Client: The target is a Kazal-type serine protease inhibitor domain protein from Flavobacteriales, and the binder is a nanobody. Which surface of the target does it cover? Both sequences are numbered sequentially from the first residue.
Target: MKKLLIVLPILVFLGCKKKSDDNAACIDQSAINPNINCYALYDPVCGCDGVTYSNDCVAGSNGVIHFIKGTCN
Starting nanobody: QVQLVESGGGLVQAGGSLRLSCAASRSVSIVYRMGWYRQAPGKQRELVADIGIFGTTNYADSVKGRFTIARDNAKNTAYLQMNSLKPEDTAVYYCNAYVRLRGVEQLWGQGTQVTVSS

Folding the sequences together gives this model.
């Protein structure tokens, strides 16, 4: 009985850990570039910092290294 | 220094097809939106098609239904399939991409001549 329960929680944890990591793993300070002129196309992404960016270039220019498609909501 | 490596292009008869490709060096960590602009003699450079990191496409009205852009993120490569080519598609086609090096940079390819004869 205990053997079956242990396997289930491990799999759930692996799935849940696909969320974005903490701030140190999300923002690369050396990649921040306020001078880049990104395109204006609205194609939003949700950064691992929980912030919605107007597109992938804007997220990247703010140092965000991981994001998913769409708004955070 | 990272470069965009372009291939494809050439001379083709009207109604024909060509496929362009553009690859960023594997040394870049992320390639954001990438695609092609074109410039005909005496005209301004204009967007043809581009594609975001998650596959959202954007096309000039003049090429919709005839051109298809796709990307392979594992290879940092974009492809432009150009079908039903017309003489007015004749231009130099330039690959364009936003890439992450130290920060985000916009890069341009050397340009590829496409000539469509009637």
């Amino acid at each position: 009985m205990k053997k079956l329960l242990i396997v289930l929680p491990i799999l759930v944890f692996l799935g849940c850990k696909k969320k974005s990591d903490d701030n140190a793993a999300c923002i690369d300070q050396s990649a921040i570039n306020p001078n880049i002129n990104c395109y204006a196309l609205y194609d939003p992404v949700c950064g691992c910092d929980g912030v919605t960016y107007s597109n992938d270039c804007v997220a990247g220019s703010n140092g965000v290294i991981h994001f998913i498609k769409g708004t955070c909501n | 220094q990272v470069q965009l490596v372009e291939s494809g292009g050439g001379l083709v008869q009207a109604g024909g097809s060509l496929r362009l490709s553009c690859a960023a060096s594997r040394s870049v960590s992320i390639v954001y939106r990438m695609g092609w602009y074109r410039q005909a003699p005496g005209k301004q450079r204009e967007l043809v098609a581009d594609i975001g990191i998650f596959g959202t496409t954007n096309y000039a009205d003049s090429v919709k239904g005839r051109f298809t852009i796709a990307r392979d993120n594992a290879k940092n490569t974009a492809y432009l399939q150009m079908n039903s080519l017309k003489p007015e598609d004749t231009a130099v086609y330039y690959c364009n991409a936003y890439v992450r090096l130290r920060g985000v940079e916009q890069l341009w390819g050397q340009g590829t001549q496409v000539t469509v004869s009637s």

Consultant: It covers a mixed surface. One part is greasy, built from the target's Val45, Phe67 and Ile68, with Lys69 at its side. Next to it lie two acids, Asp43 and Asp56. A third part holds Ile36, Asn37, Tyr39 and Cys57. The nanobody reaches these with its three binding loops: CDR1 through Tyr32 and Arg33, CDR2 through Ile53, Phe54 and Thr56, and CDR3 through Tyr98, Arg100 and Val104. Structures and outcomes here are all computed; nothing has been measured. The starting design is the first incumbent.

Client: Take a mutant with two substitutions, Ile53→Pro in CDR2 and Tyr98→Arg in CDR3. How does it fare?

Consultant: The predicted effect is strongly negative, and the incumbent stays. Ile53 packs on the target's Asp56 and Phe67 and makes a backbone hydrogen bond to Asp56. Tyr98 packs on Ile36, Tyr39 and Cys57, and its side chain hydrogen-bonds to the backbone of Asn37. The model gives no trustworthy pose for the mutant, so its new contacts can't be read. Arginine's charge probably suits the surroundings of Ile36 poorly, but the pair isn't separated.

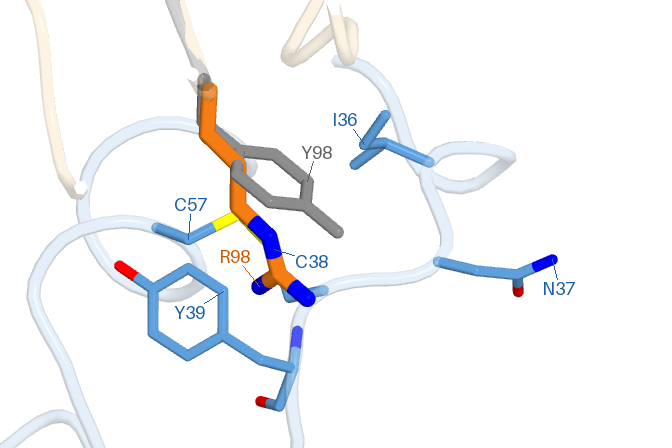
Tyr98→Arg laid onto the earlier design's pose, with the old side chain gray, the new one orange and the target's Ile36, Asn37, Cys38, Tyr39 and Cys57 blue. Here and below, any dashes link polar atoms that lie close in one sampled model; a bond that most other predictions lack is treated as absent in the text.

Client: What about Arg33→Asn in CDR1, with Phe54→Tyr and Thr56→Ile in CDR2?

Consultant: Strongly negative again, by prediction; the incumbent holds. Arg33 packs on the target's Tyr39, forms a salt bridge with Asp43 and makes a backbone hydrogen bond to Asp56. Phe54 packs on Val45, Phe67, Ile68 and Lys69, while Thr56 hydrogen-bonds to Asp43. The mutant's pose is too uncertain to show what replaces these. One likely problem is Ile56, a greasy side chain that cannot hydrogen-bond to the acid it would face.

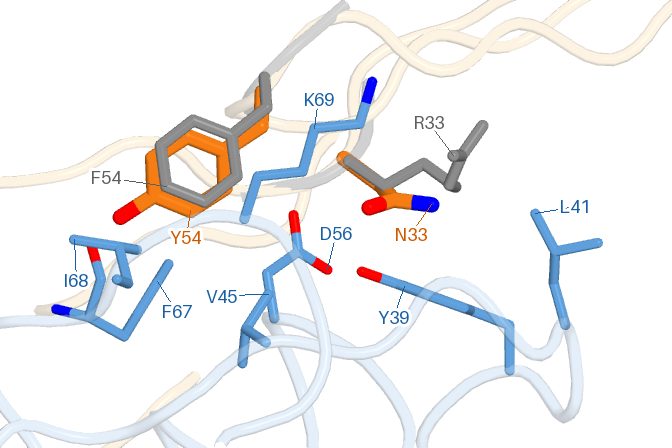
Phe54→Tyr and Arg33→Asn laid onto the earlier design's pose, with the target's Tyr39, Leu41, Val45, Asp56, Phe67, Ile68 and Lys69.

Client: Next, Tyr32→Phe in CDR1 and Phe54→Trp in CDR2.

Consultant: The predicted effect is neutral, so the incumbent is kept. Phe32 still packs on the target's Asp56 and Phe67 but loses Gly60. Trp54 keeps all four of its predecessor's contacts. Elsewhere, Arg100 gains side-chain hydrogen bonds to the backbone of Val64 and Ile65. Against that, the Arg33 salt bridge and Thr56 hydrogen bond to Asp43 disappear, as does the backbone hydrogen bond from Ile53 to Asp56. Gains and losses may roughly cancel.

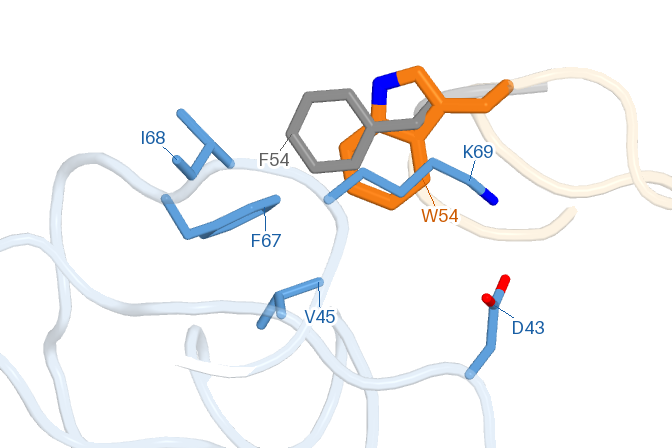
Phe54→Trp beside the target's Asp43, Val45, Phe67, Ile68 and Lys69.

Client: And Arg33→Lys with Ile53→Tyr and Phe54→Asp?

Consultant: This mutant has a strongly negative predicted effect and does not displace the incumbent. It changes three neighboring contacts at once: Arg33 at the target's Tyr39 and Asp43, Ile53 at Asp56 and Phe67, and Phe54 on the greasy patch. No reliable new pose emerges. Asp54 looks the least suitable, since it would put a charged, polar group against Val45, Phe67 and Ile68, though the blame can't be assigned.

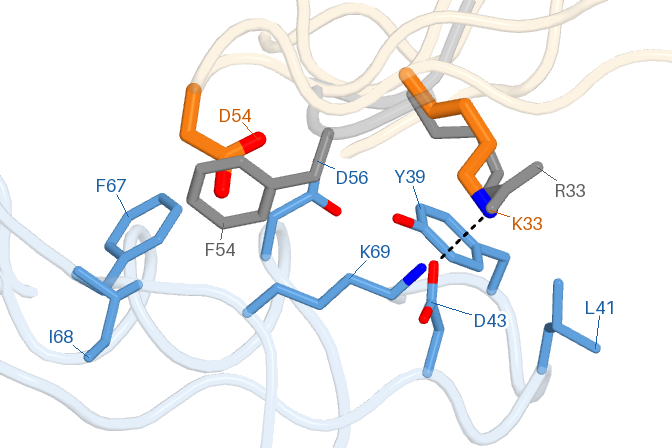
Arg33→Lys and Phe54→Asp beside the target's Tyr39, Leu41, Asp43, Asp56, Phe67, Ile68 and Lys69.

Client: Suppose Arg33→Lys comes with Ile30→Asn instead, both in CDR1.

Consultant: The prediction is strongly negative here too, and the incumbent remains. Ile30 only grazes the target's Ile65, whereas Arg33 has the fuller set of contacts, with Tyr39, Asp43 and Asp56. The model is unsure where the mutant sits. Lysine keeps the positive charge, so charge alone may not be enough at position 33, but Asn30 could also contribute.

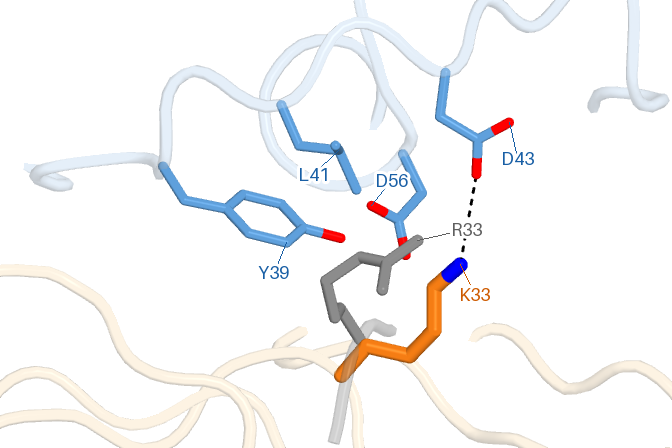
Arg33→Lys beside the target's Tyr39, Leu41, Asp43 and Asp56.

Client: Now Ser29→Pro and Tyr32→Phe in CDR1, plus Ile53→Gln in CDR2.

Consultant: The predicted effect is positive, and this mutant becomes the incumbent. Position 29 has no lasting contact with the target before or after. Phe32 keeps Asp56 and Phe67 but gives up Gly60. Gln53 trades its predecessor's packing and backbone hydrogen bond for a side-chain hydrogen bond to Asp56. Arg100 gains hydrogen bonds to the backbone of Val64 and Ile65 but loses its salt bridge with Asp28. The Arg33 salt bridge with Asp43 goes as well, along with Phe54's contact with Ile68. A polar glutamine plausibly suits the acidic Asp56, yet no single substitution can claim the gain.

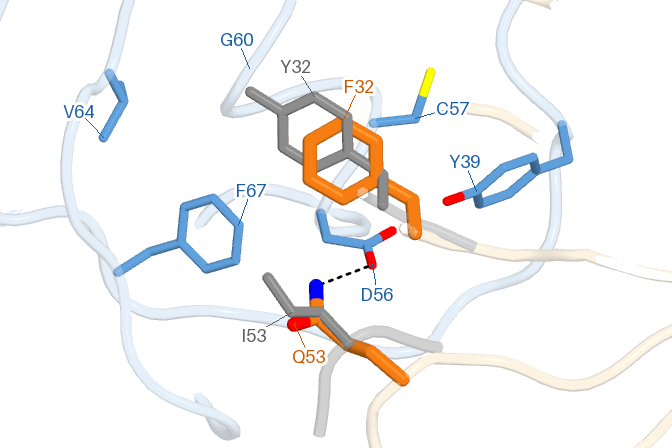
Tyr32→Phe and Ile53→Gln beside the target's Tyr39, Asp56, Cys57, Gly60, Val64 and Phe67.

Client: From that incumbent, try Gln53→Lys in CDR2 with Arg100→Met and Val104→Tyr in CDR3.

Consultant: Strongly negative, the model predicts, so the incumbent stands. Lys53 merely brushes the target's Asp56, where Gln53 hydrogen-bonds to it. Met100 packs on Ala31 and Ile65 but loses the hydrogen bonds to the backbone of Val64 and Ile65. Tyr104 reaches further than Val104, adding Ala31, Cys57 and Ser61 to Ile36 and Gly60. Tyr98 loses its hydrogen bond to the backbone of Asn37. The weakened polar contacts may outweigh the extra packing.

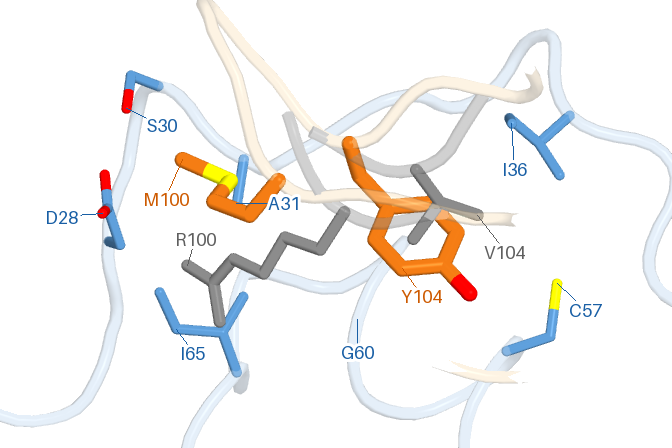
Val104→Tyr and Arg100→Met beside the target's Asp28, Ser30, Ala31, Ile36, Cys57, Gly60 and Ile65.

Client: How about Gln53→Leu, joined by Gln106→Leu in CDR3?

Consultant: That mutant also has a strongly negative predicted effect, leaving the incumbent in place. Leu53 swaps the hydrogen bond to the target's Asp56 for packing on Phe67. Position 106 grazes Ile36 both before and after. Arg33 loses its packing on Leu41, and Arg100 loses one hydrogen bond, to the backbone of Ile65. Leucine cannot hydrogen-bond to Asp56 through its side chain, which may be part of the cost.

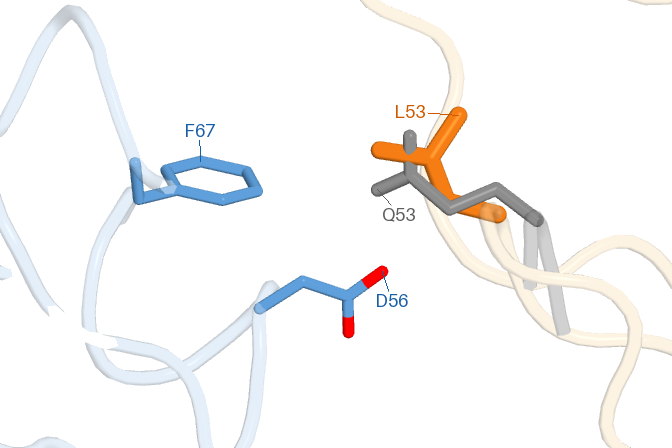
Gln53→Leu beside the target's Asp56 and Phe67.

Client: Then Phe32→Met in CDR1, with Arg102→Thr and Val104→Tyr in CDR3.

Consultant: The incumbent survives this one; the predicted effect is strongly negative. Met32 still packs on the target's Asp56 but exchanges Phe67 for Cys57. Thr102 loses the light touch that Arg102 has on Ser30 and Ala31. Tyr104 keeps Ile36 and Gly60, adds Ser61 and hydrogen-bonds to the backbone of Gly60, while the backbone hydrogen bond to Asn33 goes. Losing an aromatic ring near Phe67 may hurt, but the contacts don't fully explain so large a drop.

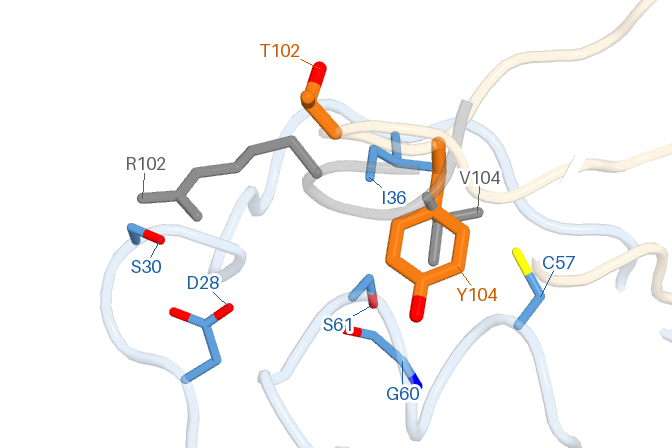
Val104→Tyr and Arg102→Thr beside the target's Asp28, Ser30, Ile36, Cys57, Gly60 and Ser61.

Client: What if Phe32 becomes charged, Phe32→Arg, alongside Arg100→Met and Arg102→Ile?

Consultant: A strongly negative effect is predicted, and the incumbent is unchanged. Phe32 packs on the target's Asp56 and Phe67, Arg100 hydrogen-bonds to the backbone of Val64 and Ile65, and Arg102 lightly touches Ser30 and Ala31. The mutant's placement is too doubtful to compare contact by contact. Arg32 could be drawn to Asp56, but it gives up the aromatic ring beside Phe67, a plausible cost.

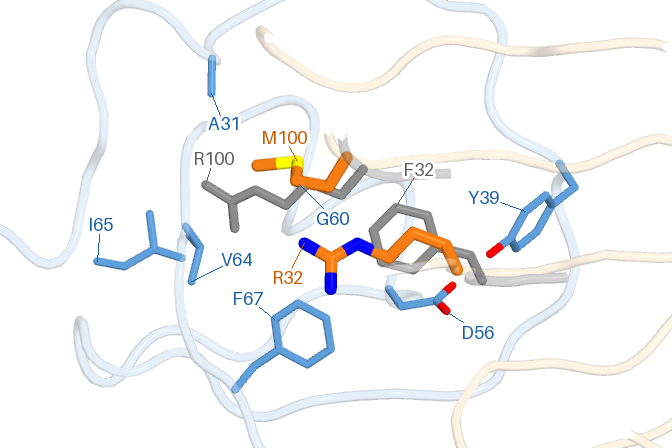
Phe32→Arg and Arg100→Met beside the target's Ala31, Tyr39, Asp56, Gly60, Val64, Ile65 and Phe67.

Client: Consider Phe32→Tyr in CDR1 and Phe54→His in CDR2.

Consultant: By prediction the effect is strongly negative; the incumbent is retained. Tyr32 packs on the same target residues as Phe32, Asp56 and Phe67. His54 keeps Lys69 but lets go of Phe67. Arg100 regains a salt bridge with Asp28 and loses its hydrogen bonds to the backbone of Val64 and Ile65. Histidine, smaller and more polar than phenylalanine, is probably a poorer partner for Phe67.

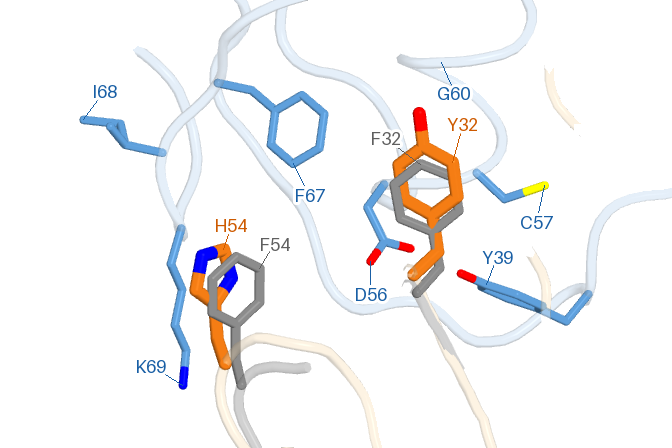
Phe32→Tyr and Phe54→His beside the target's Tyr39, Asp56, Cys57, Gly60, Phe67, Ile68 and Lys69.

Client: And Val31→Ile in CDR1 with Tyr98→Leu in CDR3?

Consultant: The predicted effect is strongly negative, so there is no change of incumbent. Val31 has no steady contact with the target, while Tyr98 packs on Ile36, Tyr39 and Cys57 and hydrogen-bonds to the backbone of Asn37. What the mutant does instead is unclear, as its pose can't be trusted. Leu98 is greasy enough for Ile36, but it has neither an aromatic ring nor a hydrogen-bonding group, a likely weakness.

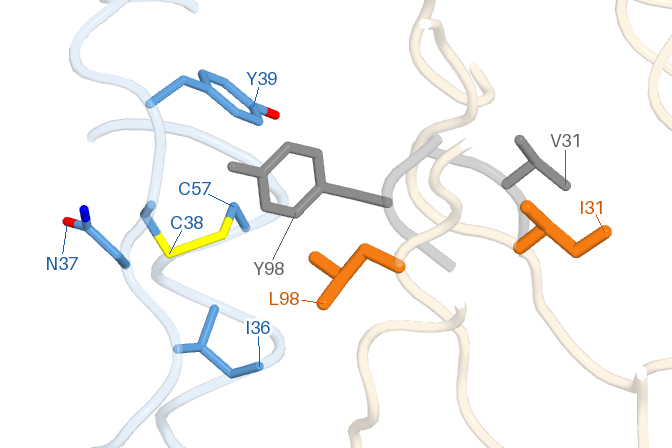
Tyr98→Leu and Val31→Ile, with the target's Ile36, Asn37, Cys38, Tyr39 and Cys57.

Client: Next come Phe54→His, Tyr98→Gly and Arg102→Leu.

Consultant: Strongly negative in the model's estimate; the incumbent stays put. Phe54 packs on the target's Phe67 and Lys69, Tyr98 holds the region around Ile36, and Arg102 brushes Ser30 and Ala31. Again there is no dependable pose for the mutant. Glycine has no side chain to replace tyrosine's contacts, which probably matters, though three changes arrive together.

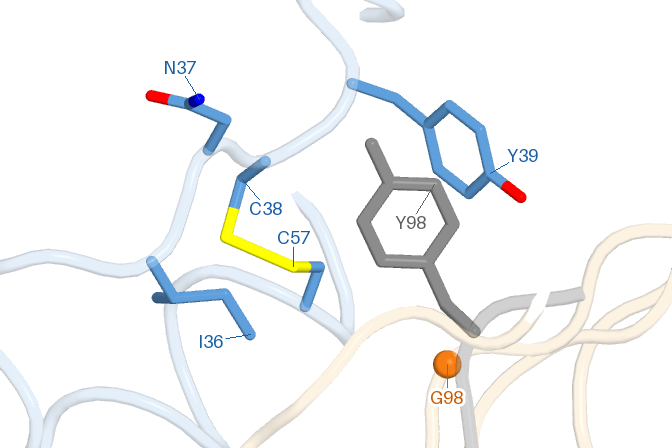
Tyr98→Gly beside the target's Ile36, Asn37, Cys38, Tyr39 and Cys57.

Client: Now Phe54→Trp in CDR2 with Arg100→Lys in CDR3.

Consultant: The predicted effect is positive, and this mutant takes over as the incumbent. Trp54 keeps the target's Phe67 and Lys69 and adds Val45. Lys100 only skims Gly60 and Val64, without Arg100's hydrogen bonds to the backbone of Val64 and Ile65. Phe32 also gains packing on Cys57. Tryptophan's larger aromatic surface may suit the greasy patch, but the two substitutions are not tested apart.

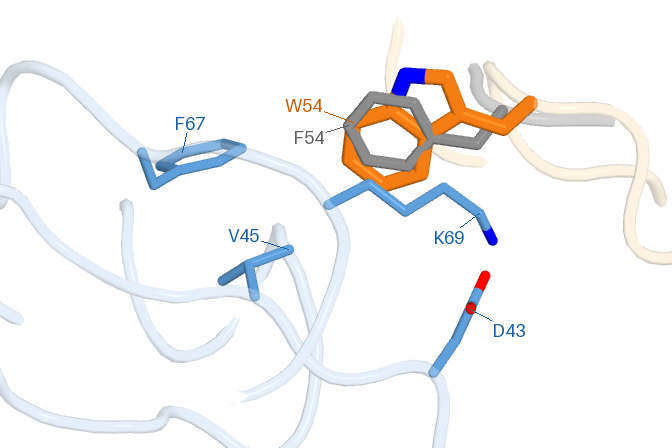
Phe54→Trp beside the target's Asp43, Val45, Phe67 and Lys69.

Client: From this incumbent, what do Thr56→Val, Tyr98→Phe and Val104→Thr do?

Consultant: Together they have a strongly negative predicted effect, and the incumbent is kept. Thr56 hydrogen-bonds to the target's Asp43. Tyr98 now packs on Cys38 as well as Ile36, Tyr39 and Cys57, and still hydrogen-bonds to the backbone of Asn37. Val104 packs on Ile36, Gly60 and Ser61. The model can't place the mutant with confidence. Val56 and Phe98 both lack the hydroxyl of the residue they replace, a plausible cause.

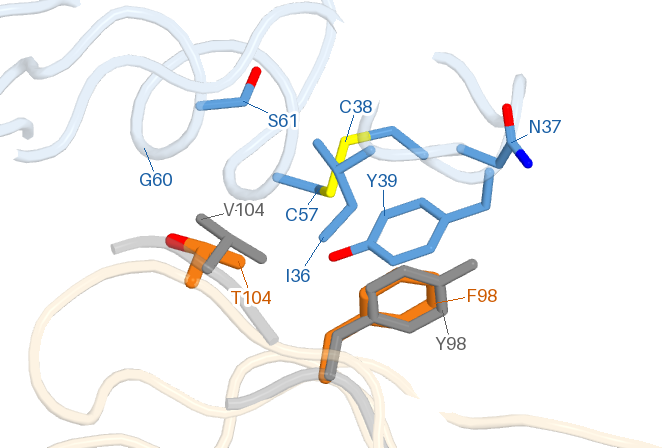
Val104→Thr and Tyr98→Phe laid onto the earlier design's pose, with the target's Ile36, Asn37, Cys38, Tyr39, Cys57, Gly60 and Ser61.

Client: Gln53→Asn and Tyr98→Arg?

Consultant: Strongly negative, on the prediction, with the incumbent untouched. Gln53 hydrogen-bonds to the target's Asp56, and Tyr98 holds Ile36, Cys38, Tyr39, Cys57 and the backbone of Asn37. The mutant's own contacts stay unknown for want of a credible pose. Asn53 is shorter but chemically similar, so the charged, non-aromatic Arg98 is the likelier problem, though that isn't isolated.

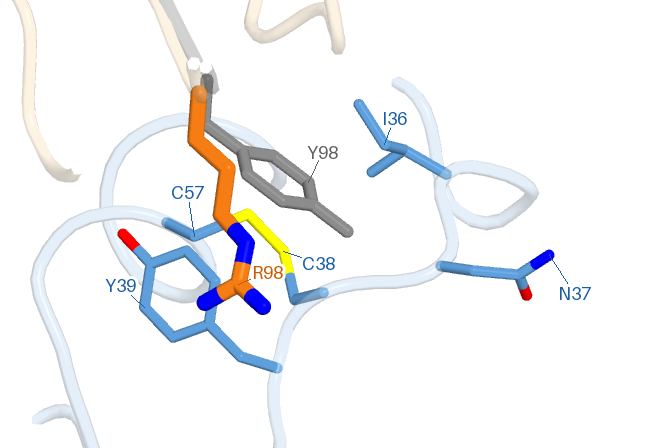
Tyr98→Arg laid onto the earlier design's pose, with the target's Ile36, Asn37, Cys38, Tyr39 and Cys57.

Client: How do Lys100→Gly and Gly103→Arg, both in CDR3, compare?

Consultant: The predicted effect is neutral, which leaves the incumbent where it is. Gly100 drops a light touch on the target's Gly60 and Val64. Arg103 packs on Ala31 and Asn33 and hydrogen-bonds to the backbone of Ile32, where Gly103 only grazes Ala31. Backbone hydrogen bonds appear from Arg33 to Tyr39 and from Val104 to Asn33. Phe32 loses Cys57, and Val104 loses Ser61. The new contacts may simply offset the lost ones.

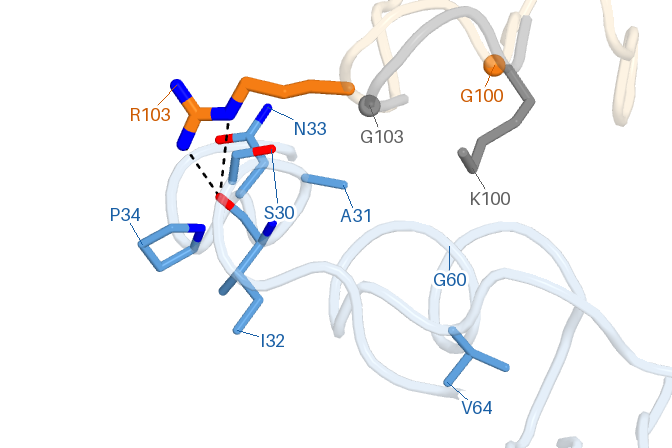
Gly103→Arg and Lys100→Gly beside the target's Ser30, Ala31, Ile32, Asn33, Pro34, Gly60 and Val64.

Client: And Tyr98→Trp with Val104→Leu?

Consultant: The predicted effect is plainly negative, though less severe than many, and the incumbent remains. Trp98 still packs on the target's Ile36, Tyr39 and Cys57 but loses Cys38 and the hydrogen bond to the backbone of Asn37. Leu104 keeps Ile36, gains Cys57 and gives up Gly60 and Ser61. The missing hydrogen bond is a reasonable suspect, since the aromatic packing largely survives.

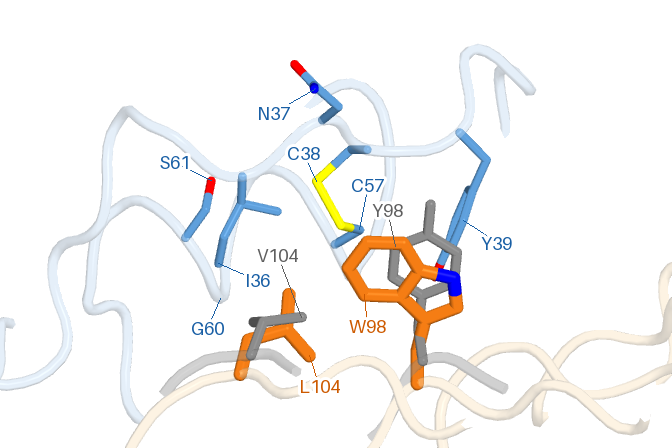
Tyr98→Trp and Val104→Leu beside the target's Ile36, Asn37, Cys38, Tyr39, Cys57, Gly60 and Ser61.

Client: What about Phe32→Tyr together with Lys100→Arg?

Consultant: The model predicts a strongly negative effect, and the incumbent stands. Tyr32 leaves the target's Asp56 and Phe67, packs on Tyr39 and Cys57 instead, and hydrogen-bonds to the backbone of Ile36 and Asn37. Arg100 also hydrogen-bonds to the backbone of Ile36. Thr56 loses its hydrogen bond to Asp43, and Val104 its contact with Ser61. Losing Phe67 may count against Tyr32, but the contacts alone don't explain the size of the fall.

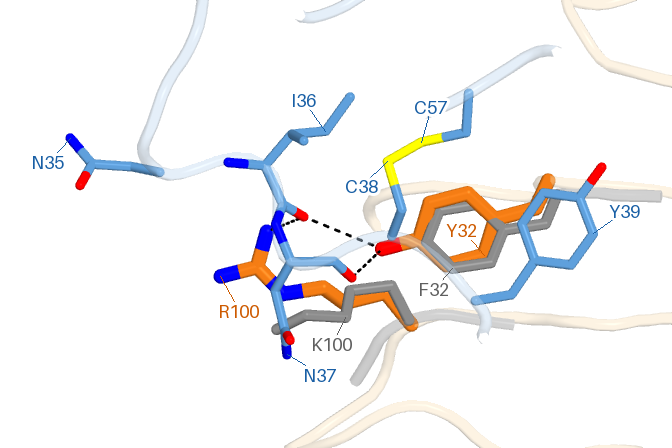
Phe32→Tyr and Lys100→Arg, with the old binder laid onto the new pose and the target's Asn35, Ile36, Asn37, Cys38, Tyr39 and Cys57.

Client: Which design is best overall, then?

Consultant: It is the incumbent carrying Ser29→Pro, Tyr32→Phe, Ile53→Gln, Phe54→Trp and Arg100→Lys. Against the starting design, its predicted effect is strongly positive, and the model is confident of its interface.
Best design: QVQLVESGGGLVQAGGSLRLSCAASRSVPIVFRMGWYRQAPGKQRELVADIGQWGTTNYADSVKGRFTIARDNAKNTAYLQMNSLKPEDTAVYYCNAYVKLRGVEQLWGQGTQVTVSS

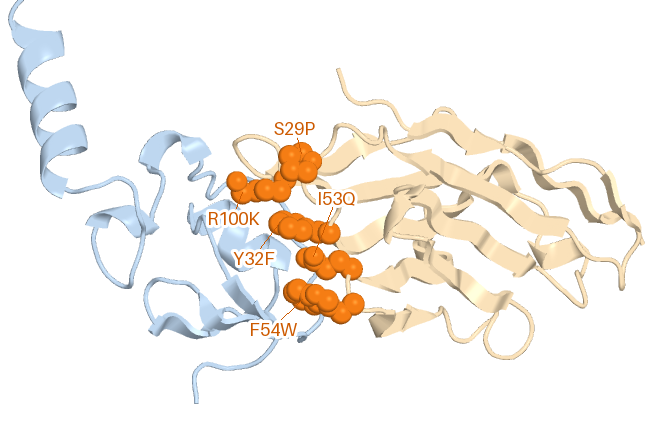
The whole final complex, with the target pale blue, the binder pale orange and the side chains that differ from the start shown as orange spheres.

Client: So what does this target want from a binder?

Consultant: The predictions favor a large aromatic at position 54 against the target's Val45, Phe67 and Lys69. Tryptophan appears in one neutral and one positive mutant, while those with tyrosine, aspartate or histidine all do badly. At 32, phenylalanine is favored beside Asp56 and Phe67; methionine, arginine and a return to tyrosine appear only in losing mutants.

Near the acids, they favor side chains that can hydrogen-bond: Gln53 to Asp56 and Thr56 to Asp43. Arg33, packed on Tyr39 and Leu41, is best left alone, since its lysine and asparagine mutants fail. Its salt bridge with Asp43 seems dispensable, as the best design lacks it.

In CDR3, Tyr98 looks most worth keeping. It pairs aromatic packing around Ile36 and Tyr39 with a hydrogen bond to the backbone of Asn37, and none of its five replacements appears in a mutant that holds level. Val104 is favored as a compact, greasy contact with Ile36, Gly60 and Ser61. Position 100 seems more tolerant: lysine is in the best design and glycine in a neutral mutant.

What to avoid is charge at 98 or 54, and greasy side chains at 53 or 56. Most of these substitutions are tested in company, so each lesson is a lean rather than a proof.